Q: How does a binder grip a surface where greasy side chains lie among charged ones, covering the first kind without stranding the second away from water? The site belongs to guanylate kinase from Candidatus Falkowbacteria.

The target sequence is: MNNKLFLISGTSGVGKTTIAYKLLEQMPNLERLVTYVTREPRPGEKDGEDYHFVSRNEFEKKLQAGEFFEHDEHYGNWYGNSRKDLEAIWQNGKIAMSLLDVNGVRSTKAIFPKAKSIFILPDNLENLKGRIRQRPMTDEAFEKRWIKVPGELKQADEYDFKIVNEEGKVDEATNKVKEIIENN

The starting minibinder, of 89 residues, is: QKSMMSESEEKALEKALQILIQNAGNGSVYKSPISPPVIKELAKIYDAVEKRAAEDDEEDEEEDEDEDDDDEDRAEFLARLRRRRRHSQ

Predicted starting complex, target first:
Amino acid sequence: MNNKLFLISGTSGVGKTTIAYKLLEQMPNLERLVTYVTREPRPGEKDGEDYHFVSRNEFEKKLQAGEFFEHDEHYGNWYGNSRKDLEAIWQNGKIAMSLLDVNGVRSTKAIFPKAKSIFILPDNLENLKGRIRQRPMTDEAFEKRWIKVPGELKQADEYDFKIVNEEGKVDEATNKVKEIIENN
Amino acid sequence: QKSMMSESEEKALEKALQILIQNAGNGSVYKSPISPPVIKELAKIYDAVEKRAAEDDEEDEEEDEDEDDDDEDRAEFLARLRRRRRHSQ
């Protein structure tokens, strides 16, 4: 049985979450691997759907039990992906998809070398700036995201596939990712 | 006024991005390596920007690095997706 796993990253603000949800709407055989996090939910996020929101104590118990095949820490918050949850997706005959940064992709491919990685590129920097700015933020907050873009673009070389999300053409980008998933 | 990336660095970054886009559009299935000069230029920009950010002694704001929300109707879209998955069971 081919246990398929697709890992999606992109530059900050590129629209990877929008593409992922459009894929899930179009592909009933695709399921997102829901990440465990120790941060508080943001407005509109639902436990068990967007993330598994757990306490640090619960996260540590799962980590000590070996439940996470990959985990990371960002700004005092822990993130982990469950092997049991991934295997349940495959046992249900579905293709697994996860949204990760490059560190998560590297860790996951070390455990699951057949996993395929997809990097979503912006069409140009001006459009990327506009997407980042869609959410109100201070100039300082914008600069903190913006200074990461050179490193994120450098890291795109490590990915199996690259696709471009052109401004106004998110459905075309979604179809390209869908084709990658269907043909691999 | 806290631009950490110079105008010349942004131009170089845009050129590197356009090379990456060209490789993505060439139908590569597994790997789309970037040329060594492009990797070197990206690293140079990254290193310069990191150096400037380190010299700016500001308190860190907590940011969720997995946040990538450019969908104005995200909550509505998620609600429709959740409803469809329930009905398909």

A: Each design tackles that problem by making replacements in the template, the best binder so far. All the structures and outcomes here are computed, and none has been verified by measurement.

Q: What happens with p.Ser3Leu, p.Leu17Met, p.Asp60Tyr and p.Asp66Phe?

A: The design underperforms in silico and is dropped. In helix 1, Met17 touches the same target residues as leucine: Pro122, Asn124, Leu125 and Leu153. Loop residue 66 trades a hydrogen bond to target Tyr51 for packing against target Tyr79 and Leu100, while positions 3 and 60 remain peripheral. Binder Met4 also loses its backbone hydrogen bond to target Glu143. The lost bonds or methionine's flexibility could be responsible.

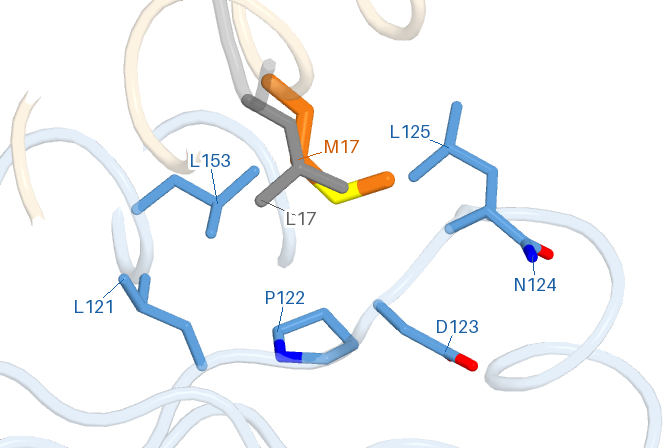
The p.Leu17Met replacement, with the old side chain gray, the new one orange, and target residues including Pro122, Leu125 and Leu153 blue. Each close-up shows one of several predicted models, with close polar atoms joined by dashes; the text follows the consensus of the predictions, so the two can differ.

Q: And p.Glu62Asn, p.Asp66Glu, p.Glu67Lys and p.Arg74His?

A: The prediction is about level, so the template stays. In the acidic loop, Glu66 leaves target Tyr51 for salt bridges to target Arg42 and Arg135. Position 67, its charge reversed, switches from target Arg42 to target Asp72 and Asp101. Positions 62 and 74 have little contact either way. The new pairings may simply offset the old.

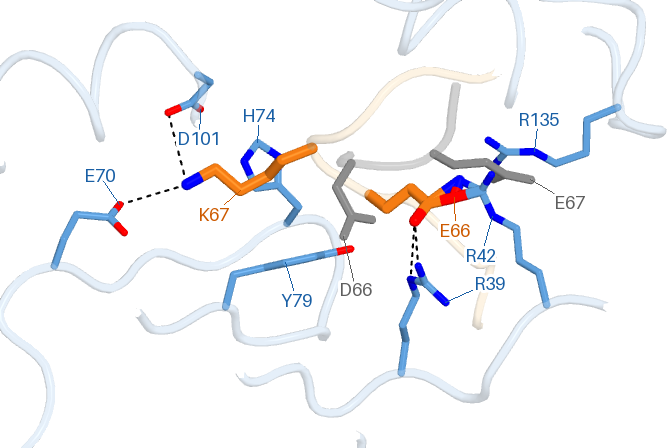
The p.Glu67Lys and p.Asp66Glu replacements near target Arg42, Asp101 and Arg135, with the old binder overlaid on the new pose.

Q: What about p.Tyr30Arg, p.Leu42Phe, p.Phe77Met and p.Arg85Tyr?

A: They make no clear computed difference and are not kept. In helix 2, Phe42 rests against target Leu153 and Lys154 as leucine does, so the ring finds no new partner. In helix 3, Met77 retains target Tyr21 but loses target Lys22. Binder Arg30 only grazes the target, and Tyr85 makes no lasting contact.

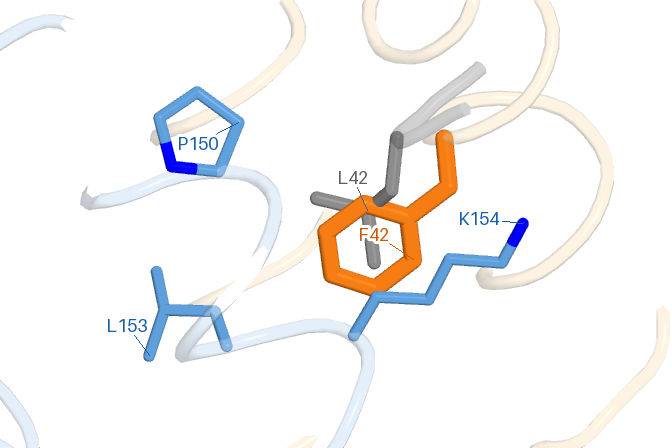
The p.Leu42Phe replacement beside target Pro150, Leu153 and Lys154.

Q: What does p.Ala75Met do alone?

A: It roughly ties in silico, leaving the template unchanged. The longer side chain reaches from helix 3 to target Gly44, where alanine has no stable contact, but a glycine probably offers little surface to bury.

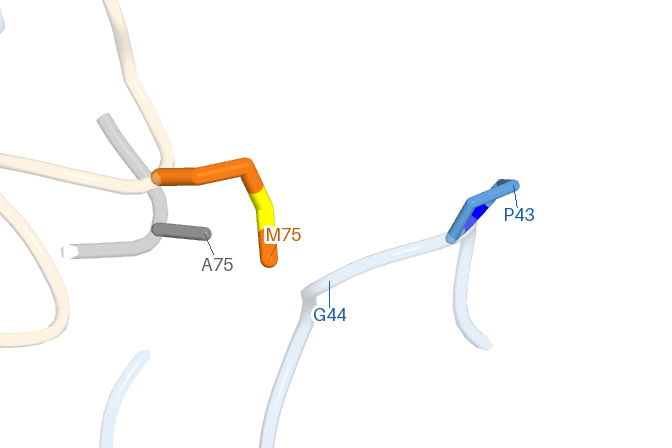
The p.Ala75Met replacement beside target Pro43 and Gly44.

Q: How do p.Leu13Asn, p.Pro33Arg, p.Glu59Asp and p.Asp68Phe fare?

A: Together they are predicted to diminish binding, and they are discarded. Leu13 in helix 1 nestles against target Leu125, Pro150 and Leu153, whereas polar asparagine keeps only the proline. That loss plausibly outweighs two loop gains: Arg33 pairs with target Asp157, and Phe68 meets target Thr17 and Tyr21. Binder Asp59 is marginal, but binder Asp66 loses its hydrogen bond to target Tyr51, so the cause is uncertain.

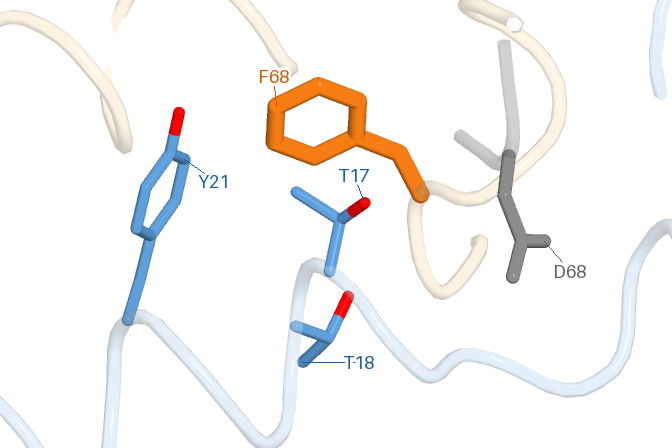
The p.Asp68Phe replacement near target Thr17, Thr18 and Tyr21, with the old binder overlaid on the new pose.

Q: What follows from p.Lys2Ser, p.Pro33Lys, p.Glu67Arg and p.Arg84Gly?

A: Predicted binding is much the same, and the template stands. The pose shifts, with loop residue 67 exchanging its salt bridge to target Arg42 for one to target Glu70. Glycine at 84 removes helix 3's salt bridge to target Glu25, while positions 2 and 33 hardly engage. These charge pairs seem dispensable or interchangeable.

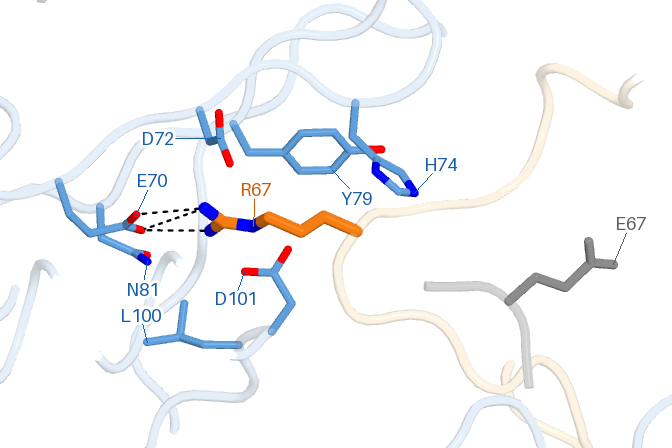
The p.Glu67Arg replacement near target Glu70, His74 and Tyr79, with the old binder overlaid on the new pose.

Q: And p.Arg80Gln?

A: It is computed to be neutral and is not adopted. Neither side chain at this helix 3 position holds on to the target, although a few contacts rearrange elsewhere.

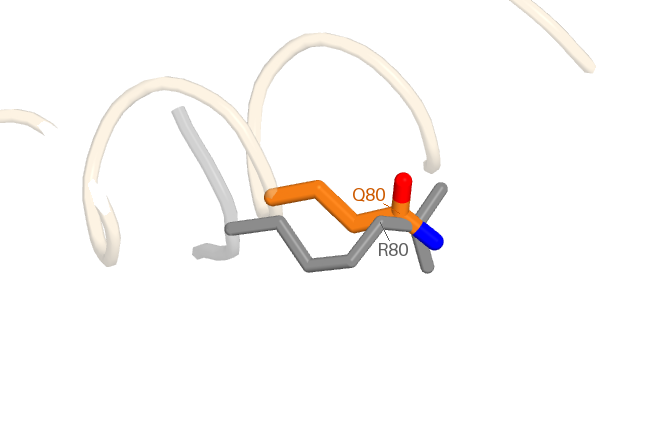
The p.Arg80Gln replacement, with the old binder overlaid on the new pose and no target residue near enough to draw.

Q: What about p.Ser3His, p.Met4Leu, p.Ile39Leu and p.Asp71Glu?

A: This design comes out ahead in the prediction and becomes the template. In the opening loop, His3 hydrogen-bonds to target Glu143, which serine only brushes. Leu4 preserves methionine's backbone bond to that glutamate and its packing against target Ile147. Leu39 in helix 2 remains marginal, and Glu71 in helix 3 has no lasting partner. Histidine's longer reach is a plausible explanation, though the four replacements arrive together.

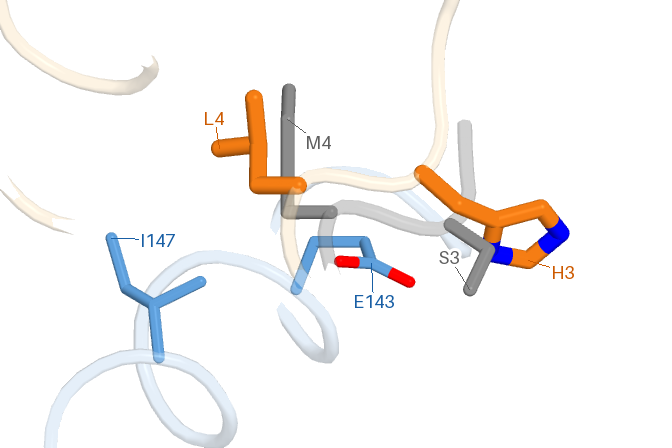
The p.Met4Leu and p.Ser3His replacements beside target Glu143 and Ile147.

Q: What does p.His3Tyr do to that template?

A: The modelled interaction gets weaker, so histidine stays. Tyrosine leans against target Glu143 without hydrogen-bonding to it, and binder Leu4 loses its backbone bond there too. Binder Glu10's packing against target Trp146 and binder Lys31's salt bridge to target Asp160 also go. The larger ring probably fits this polar spot less well.

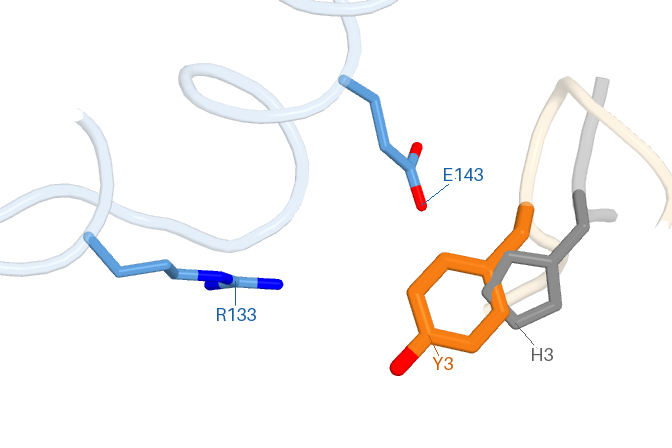
The p.His3Tyr replacement near target Arg133 and Glu143.

Q: And p.Leu20Ile?

A: It outperforms the template in silico and is carried forward. In helix 1, leucine touches target Leu121 and Leu153, while isoleucine, branched closer to the backbone, keeps only Leu121. Binder Tyr46 also loses contact with target Pro150. The contacts do not explain this gain.

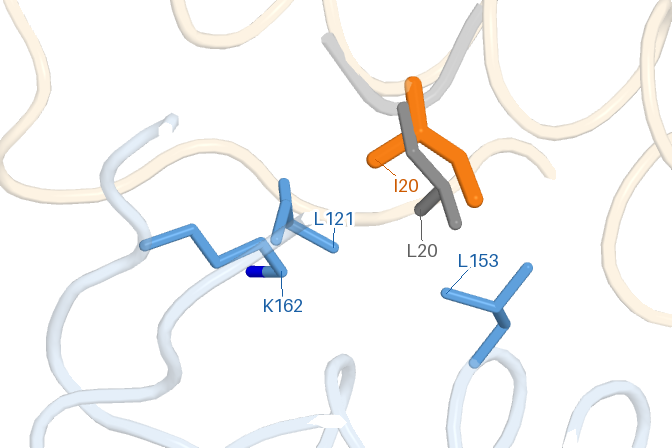
The p.Leu20Ile replacement near target Leu121, Leu153 and Lys162.

Q: How about p.Glu14Tyr, p.Leu17Asp, p.Lys31Arg and p.Leu81Met?

A: The combination is computed to be unfavorable and is set aside. Asp17 puts a charge against target Leu125 and Leu153 and loses target Pro122 and Asn124, probably a costly exchange. Nearby in helix 1, Tyr14 swaps a hydrogen bond to the backbone of target Leu125 for one to target Glu126. Loop residue Arg31 settles against target Phe161, binder Met81 stays unengaged, and binder His3 loses its hydrogen bond. No single replacement can take the blame.

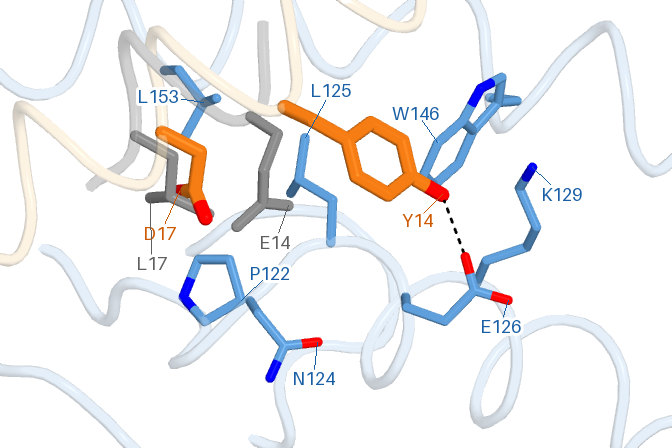
The p.Leu17Asp and p.Glu14Tyr replacements near target Pro122, Leu125, Glu126 and Leu153.

Q: What does p.Arg80Gln do on the current template?

A: Again the prediction hardly moves, and arginine stays. Position 80 still lacks a partner. Binder Asp69 gains a hydrogen bond to target Ser12, and binder Asp70 a salt bridge to target Lys16, without evident benefit.

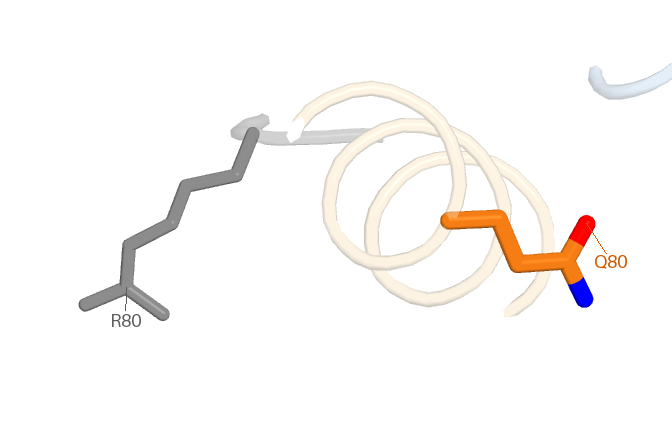
The p.Arg80Gln replacement, with the old binder superimposed on the new pose and no target residue within drawing range.

Q: And p.Lys2Arg, p.Leu17Trp, p.Tyr30Thr and p.Val49Ala?

A: The design comes out far behind in the prediction and is dropped. Trp17 keeps leucine's partners and adds target Asp123, but its helix 1 neighbors Glu10, Leu13 and Glu14 lose packing against target Trp146, Leu153 and Asn124, respectively. The bulky ring may unseat the helix, though its effect is not isolated. In helix 2, Ala49 still touches target Ile147 with a smaller side chain. Two loop gains fail to compensate: Arg2's salt bridge to target Glu140 and Thr30's backbone bond to target Lys162.

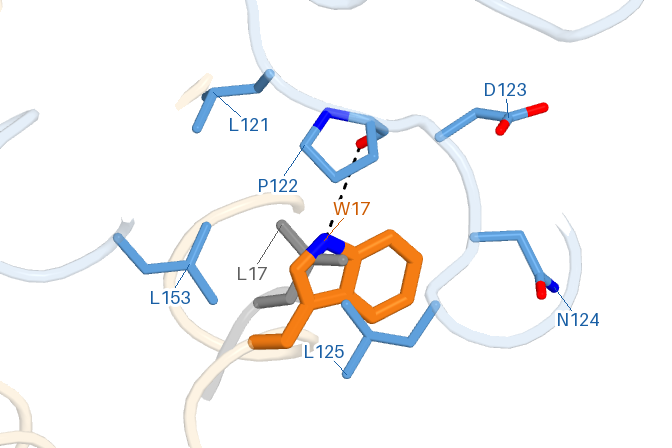
The p.Leu17Trp replacement among target Pro122, Asp123, Asn124, Leu125 and Leu153.

Q: What happens with p.Leu4Ile?

A: Modelled binding is essentially unchanged, so leucine remains. Although the pose shifts, this loop residue keeps its backbone bond to target Glu143 and its packing against target Ile147. Either isomer appears to serve.

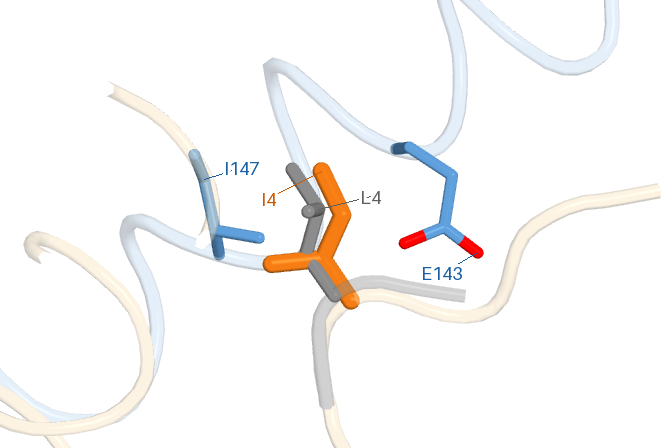
The p.Leu4Ile replacement beside target Glu143 and Ile147.

Q: And p.Phe77Tyr?

A: It finishes about even in silico and is not kept. Tyrosine in helix 3 lies against target Tyr21 and Lys22, whereas this template's phenylalanine has no stable contact. That patch seems to contribute little.

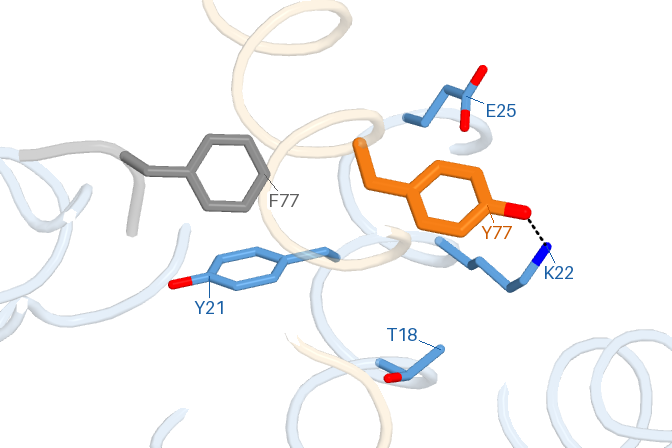
The p.Phe77Tyr replacement near target Tyr21 and Lys22, with the old binder overlaid on the new pose.

Q: Which design is best overall?

A: The one carrying p.Ser3His, p.Met4Leu, p.Leu20Ile, p.Ile39Leu and p.Asp71Glu. It far outperforms the starting binder in silico, and its interface is predicted with confidence.

Its sequence is: QKHLMSESEEKALEKALQIIIQNAGNGSVYKSPISPPVLKELAKIYDAVEKRAAEDDEEDEEEDEDEDDDEEDRAEFLARLRRRRRHSQ

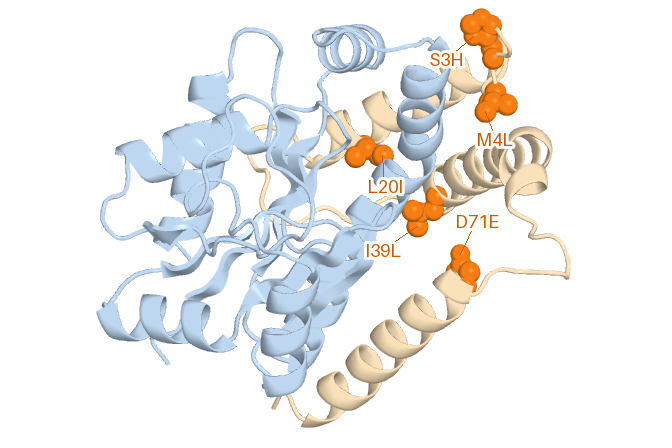
The whole final complex, with the target pale blue, the binder pale orange, and side chains that differ from the start as orange spheres.

Q: So what does this target want from a binder?

A: The predictions favor a helix of medium-sized aliphatic side chains, with binder Leu13, Leu17, Ile20 and Ile21 covering target Leu121, Leu125, Pro150, Leu153 and Val164. Binder Leu42, Ile45, Tyr46 and Val49 extend that nonpolar cover along the target helix from Ile147 to Lys154.

Polar contacts ring this core. Binder His3 and the backbone of residue 4 bond to target Glu143, and binder Glu10 pairs with target Lys129. Binder Glu14 and Gln18 bond to the target's backbone, while binder Ser32 and Ile34 use their own backbones to reach target Lys162 and Asp157.

The predictions argue against tyrosine at binder position 3. Less certainly, because other replacements accompany them, they disfavor a polar residue at 13 and a charged, bulky or more flexible one at 17. Extra contacts from the acidic loop or helix 3 bring no clear computed gain, so the predictions favor preserving the core's fit and the hydrogen bonds around it.